The problem at this site is how to cover exposed aromatic rings and other nonpolar groups, spread over loops and short helical stretches, while satisfying the polar groups among them. The target is a UPAR/Ly6 domain-containing protein from the coral Pocillopora, and the binder is a helical miniprotein of 74 residues. All the structures and binding effects described here come from computation, with none of them measured.

Target sequence: MITKYRILIKLFQFKHINSFSFARLQVLCLLYGVLINLPPALTLQCYACLEYPGSQDSCAGASVVQCPSFFDSCMTMVASAEYYGMQYTTTAKNCSSSIYGCDESVMCGYVQTSVSGSGGSLKSCSLSCCSGDLCN

Starting binder: DPYREALRKAKIAVDKLKSGEITLKEAEKILKKIKKEVEKNKDLSEQQKAELKQMLKFVKDFVEIYEEVKEANN

Predicted starting complex, target first:
Amino acid sequence: MITKYRILIKLFQFKHINSFSFARLQVLCLLYGVLINLPPALTLQCYACLEYPGSQDSCAGASVVQCPSFFDSCMTMVASAEYYGMQYTTTAKNCSSSIYGCDESVMCGYVQTSVSGSGGSLKSCSLSCCSGDLCN
Amino acid sequence: DPYREALRKAKIAVDKLKSGEITLKEAEKILKKIKKEVEKNKDLSEQQKAELKQMLKFVKDFVEIYEEVKEANN
């Protein structure tokens, strides 16, 4: 059971880790800009969360992140899979790129392959992006 | 603009992979070359270098996912 959701979680955690690292560096730069100089340049803000059965994070109280400038979209991905008659749903929100990270067929195809390869059945998968602060 | 040039080069590598002009290994080699060029470019700030390295990691993950999905469908 856990291994199949760990594949989905690893994909989203990998994206979260990268976005989180950039967010930390960006906060430091904005702080220096406020203390010393001109107002910092605004970047897109998105909700960020990773929710699955047993997770500590929740999308109902999703955090707000300042996106690195090359991320131009907010994304939401929802995938549901079945293992041994039990359904498990994962929801992820984060910054994304309209060029690479918003291709639903590619990203949901990856989830399909991972779930099927682990003996599960993908019940639904959707990925959507929007362009606007906190639009996800 | 060296920041936007790095973005452009990465996009070209992905487009060539999607068209079949290059393999996954060739695309990853190009992305690695771009990373090295970014690290050595004195016209880029340290913040810009950090952002581009994360962009290049993101693109590398995407091309690996893209190829895996393509192979599974064939």

The binder lays its third helix across the target, from loop residues S69, F70 and F71, past Y100, to a helix bearing V106, M107 and Y110. Its first helix also reaches S69 and Y100. Each variant is compared with the baseline, the best design so far, and every change is to a binder residue.

We begin with E51S, replacing a third-helix glutamate that hydrogen-bonds to the target's S69. The change is predicted to impair binding severely. The model no longer places the binder with confidence, so there are no new contacts to read. Serine can form hydrogen bonds, but is probably too short to reach this loop.

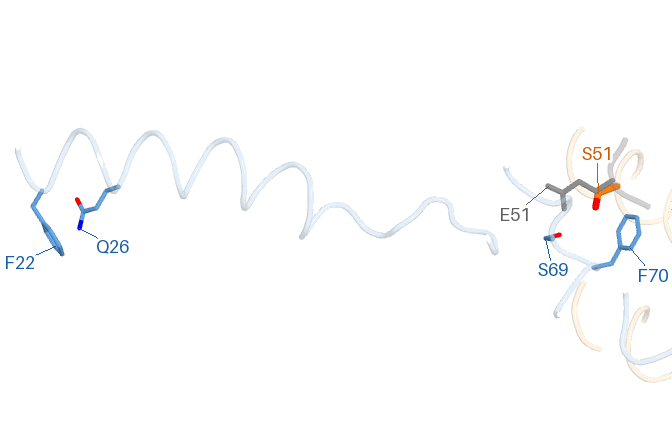
E51S near target residues S69 and F70, with the old side chain gray, the new one orange and the target's residues blue. The close-ups each come from a single predicted structure, whose polar contacts are dashed; some don't hold up in repeat predictions, and the text doesn't count them.

F62L alters the middle of the same helix, where the phenylalanine lies against the target's Y100 and M107. This too is predicted to impair binding greatly, and the binder's position becomes uncertain. Leucine is still hydrophobic, which suggests that the size and flat face of the ring matter here.

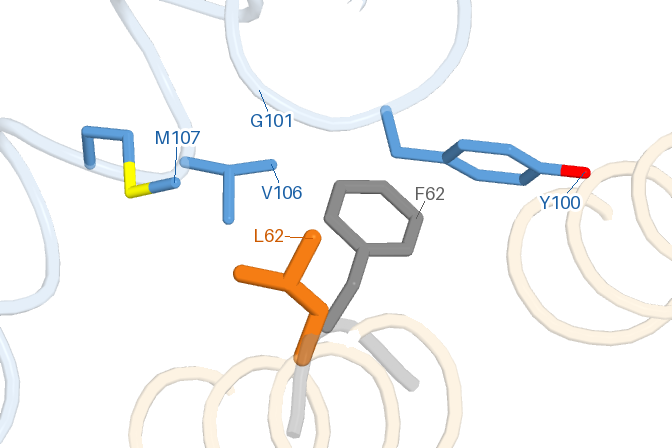
F62L with target residues Y100, V106 and M107.

The next variant combines F62L with E68H, giving up both that ring and a glutamate resting on the target's Y110. Predicted binding is much impaired, with no reliable arrangement of the chains. Since F62L does this alone, we learn little about the histidine.

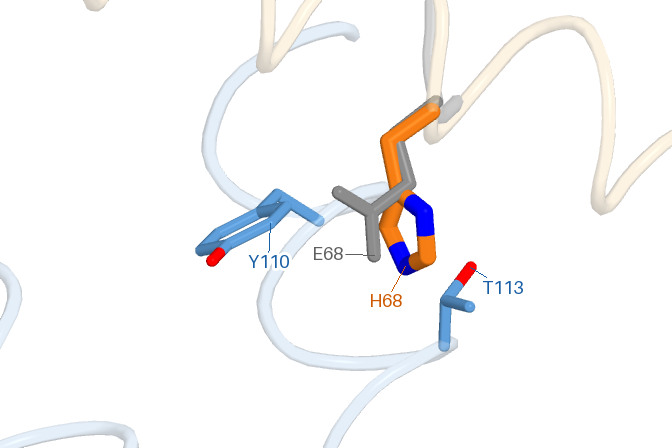
E68H near target residues Y110 and T113, with the variant laid onto the earlier design's pose.

A50L and Q54N come together, early in the third helix. The alanine has no consistent partner, while the glutamine leans on the target's F70. Predicted binding is essentially unchanged, and the baseline stays. The binder shifts, L50 meets the target's I36, and the shorter N54 loses touch with F70. A gain may offset a loss, or both contacts may matter little.

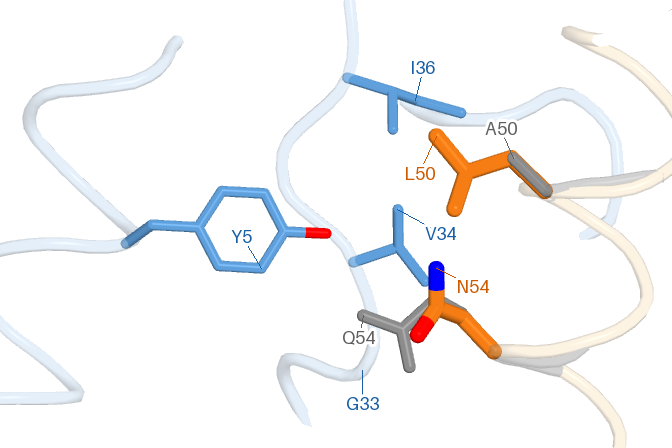
Q54N and A50L near target residues Y5, V34 and I36, with the old binder laid onto the new pose.

A50S puts a hydroxyl on that same unengaged alanine. The change is predicted to leave binding about where it was, and is not kept. Although the pose moves, the serine finds no lasting partner, as might be expected of a small residue outside the interface.

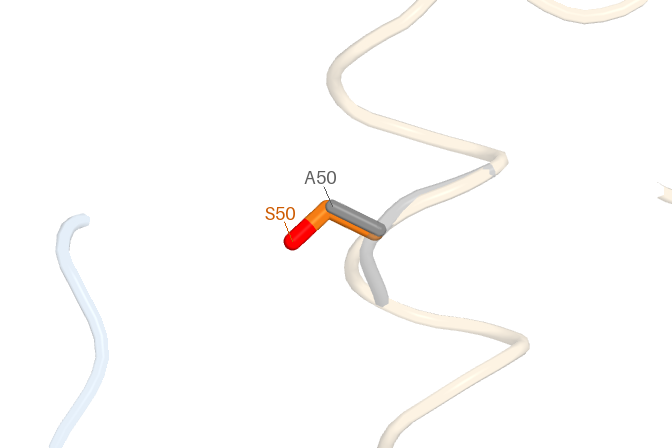
A50S, with the old binder laid onto the new pose and no target residue close enough to draw.

E68D shortens the glutamate lying on the target's Y110 by one methylene, keeping its charge. This is predicted to impair binding, and the docking becomes doubtful. Charge alone evidently does not suffice. Aspartate offers less aliphatic surface to the ring and is less comfortable in a helix, and either could contribute.

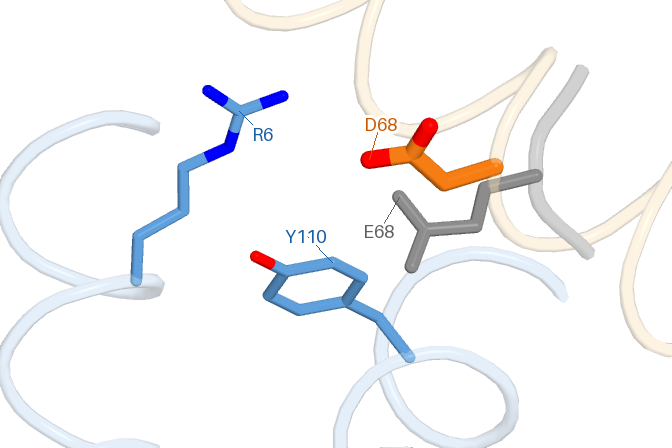
E68D with target residues R6 and Y110.

K57L, at a lysine with no regular target contact, is now paired with F62L, which removes the ring from Y100 and M107. The pair is predicted to impair binding heavily. No dependable complex emerges, so L57 does not rescue F62L, and its own effect is hidden.

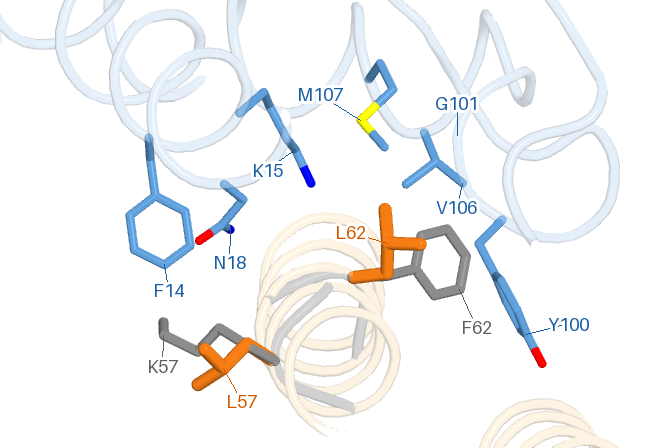
F62L and K57L near target residues F14, Y100 and M107, with the variant laid onto the earlier design's pose.

Near the binder's C-terminus, A72D replaces an alanine that only grazes the target's T113. The aspartate is predicted to impair binding, leaving the binder's placement unsure. So faint a contact hardly explains this, though a carboxylate may be awkward to accommodate there, and a negative charge is generally unfavorable at this end of a helix.

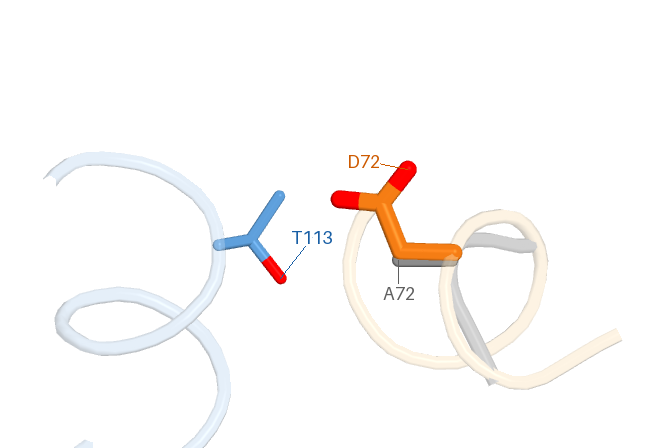
A72D beside target residue T113, with the variant laid onto the earlier design's pose.

E51Y and K57Y put tyrosines in place of the glutamate bonded to the target's S69 and the unengaged lysine. Together they are predicted to impair binding sharply, and the model cannot settle on a pose. Given E51S, I suspect the loss of the glutamate, but the two changes cannot be separated.

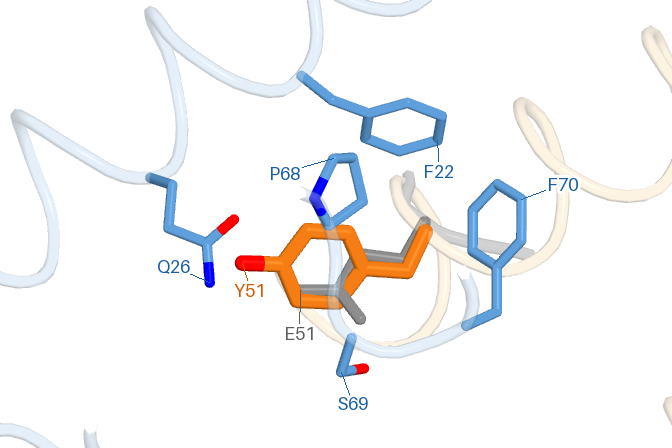
E51Y near target residues P68, S69 and F70, with the variant laid onto the earlier design's pose.

Another variant joins E51Y to M55W, altering the partner of S69 and a methionine that sits against the target's F70. Again the changes are predicted to impair binding severely, with no trustworthy structure. Two bulky rings a turn apart may crowd the loop, although losing E51 could be enough.

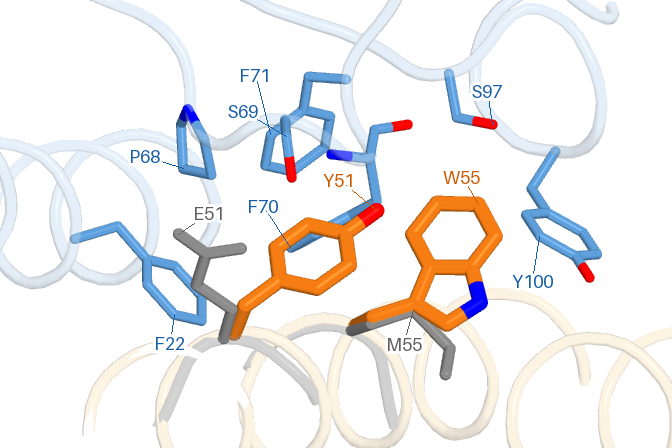
E51Y and M55W with target residues S69, F70 and F71, the variant laid onto the earlier design's pose.

D61L swaps an aspartate in the middle of the third helix, which has no stable target contact, for leucine. It is predicted to improve binding and becomes the baseline. The pose shifts, yet L61 has no persistent partner either, so its contacts do not explain the gain. Leucine may steady the helix, or spare it an unpaired charge next to the interface.

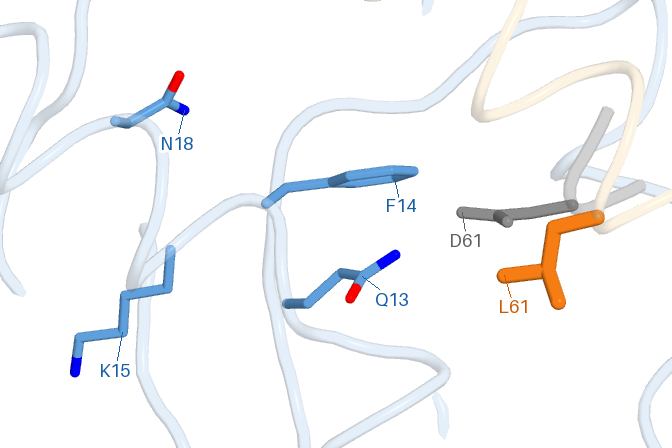
D61L near target residues Q13, F14, K15 and N18.

On this baseline, F58Q and I65M replace a phenylalanine touching the target's Y100 and an isoleucine touching Y110. The combination is predicted to improve binding, and both are carried forward. Q58 stays against Y100 and adds a hydrogen bond to it, M65 spans M107 and Y110, and the binder's F62 now also meets D103. An amide can satisfy a polar group that phenylalanine cannot, and flexible methionine reaches farther than isoleucine. Either or both could account for the gain.

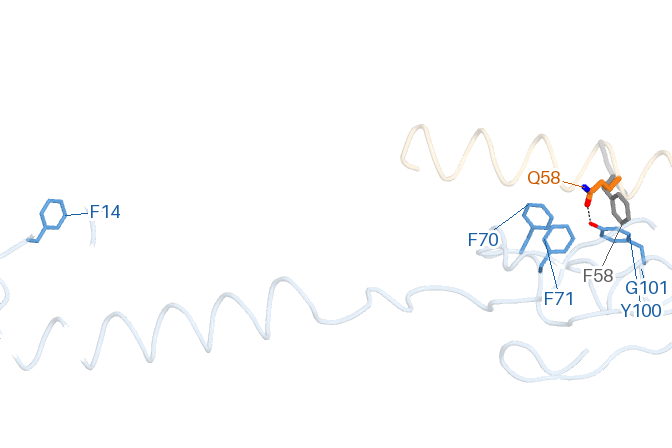
F58Q with target residues F70, F71 and Y100.

In the first helix, L7F and A10Y enlarge a leucine that by now contacts the target's F70 and I99, and an alanine that just brushes I99. These changes are predicted to impair binding greatly. The new rings have the same partners as the old residues, but the binder shifts. Its Y3 trades packing against S69 for a hydrogen bond, and E51 gains a hydrogen bond to S69 too. The contacts do not account for the loss; perhaps the extra bulk disturbs the helical bundle or its seating.

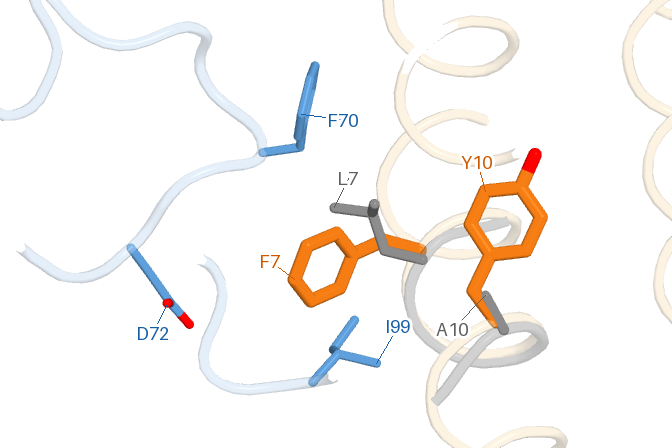
L7F and A10Y near target residues F70, D72 and I99, with the old binder laid onto the new pose.

Q48E and K57P change two third-helix residues that have no sustained contact with the target. The variant is predicted to improve binding and takes over as the baseline. E48 remains unengaged, P57 rests on the target's Y5, and the binder's M55 gains contact with Y100. Proline usually disrupts a helix, but a small bend might suit this surface. Alternatively, glutamate may stabilize the start of the helix, and neither change is tested alone.

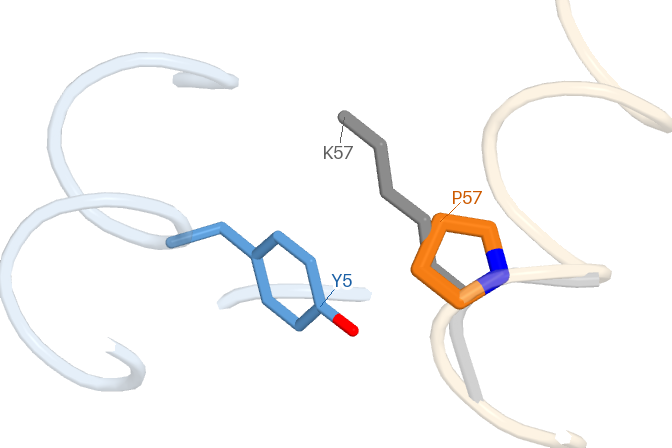
K57P beside target residue Y5, with the old binder laid onto the new pose.

E51I replaces a glutamate that now lies against the target's P68 and F70 and hydrogen-bonds to the backbone of S69. Isoleucine is predicted to impair binding severely, and confidence in the pose is lost. It could supply nonpolar contact but no side-chain hydrogen bond. With the serine and tyrosine variants, this suggests a need for a polar tip at just the right reach.

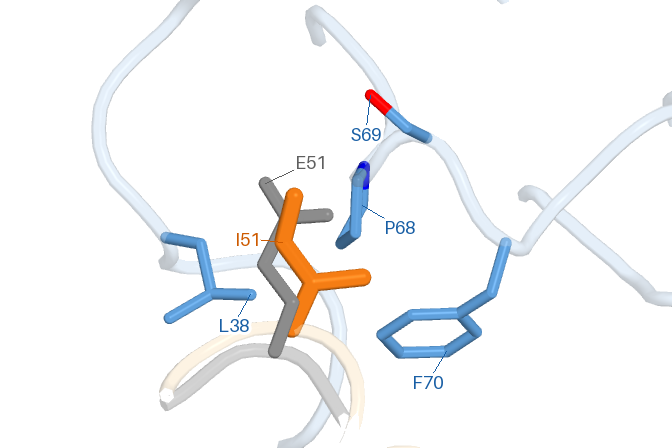
E51I with target residues P68, S69 and F70, the variant laid onto the earlier design's pose.

E68K reverses the charge of the residue resting on the target's Y110. Here predicted binding is strongly impaired, and the binder has no well-defined position. Lysine has ample aliphatic length, while aspartate had the charge, so the position may need both. The charge preference is an inference, since the baseline shows no salt bridge there.

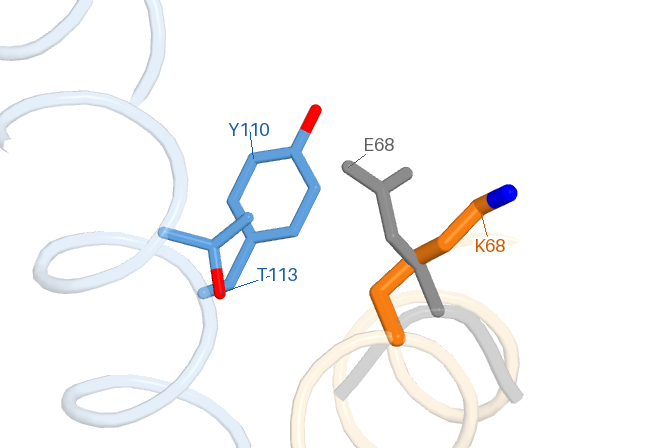
E68K near target residues Y110 and T113, with the variant laid onto the earlier design's pose.

The best design overall carries Q48E, K57P, F58Q, D61L and I65M. It is predicted to bind much better than the starting binder, and its interface is modelled with confidence.

Final binder: DPYREALRKAKIAVDKLKSGEITLKEAEKILKKIKKEVEKNKDLSEQEKAELKQMLPQVKLFVEMYEEVKEANN

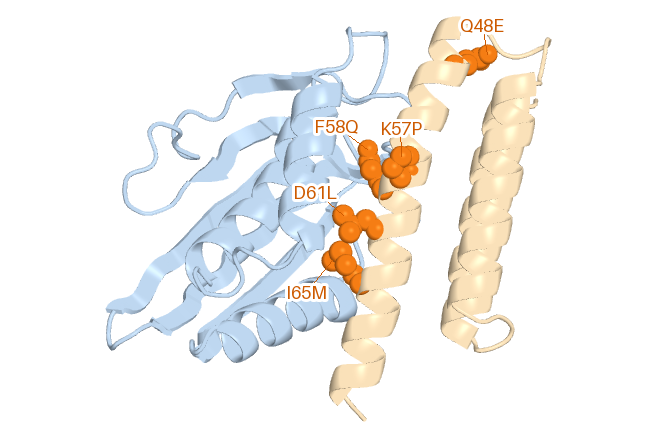
The final complex, with the target pale blue, the binder pale orange and the side chains that differ from the start as orange spheres.

For this target, the predictions favor a long helix held at three places. At the target's P68–F70 loop, they favor glutamate at binder position 51, bonded to the S69 backbone, with M55 covering F70 and Y100. Around Y100 and M107 they favor an aromatic ring at 62, and at Y110 a glutamate at 68. Hydrogen-bonding glutamine at 58 and flexible methionine at 65 are favored as a pair, as are E48 and P57, while leucine is preferred to aspartate at 61.

The final model also has binder residues V59, Y66 and V69 covering the target's Y100, V106 and Y110, respectively. From the first helix, Y3 and L7 meet F70, K11 and V14 meet I99, and K18 forms a salt bridge with D103, though none of these is tested alone. Position 50 appears tolerant. The predictions argue against replacing E51, shrinking F62 to leucine, shortening E68 or reversing its charge, putting aspartate at 72, and enlarging 7 and 10 together to aromatics.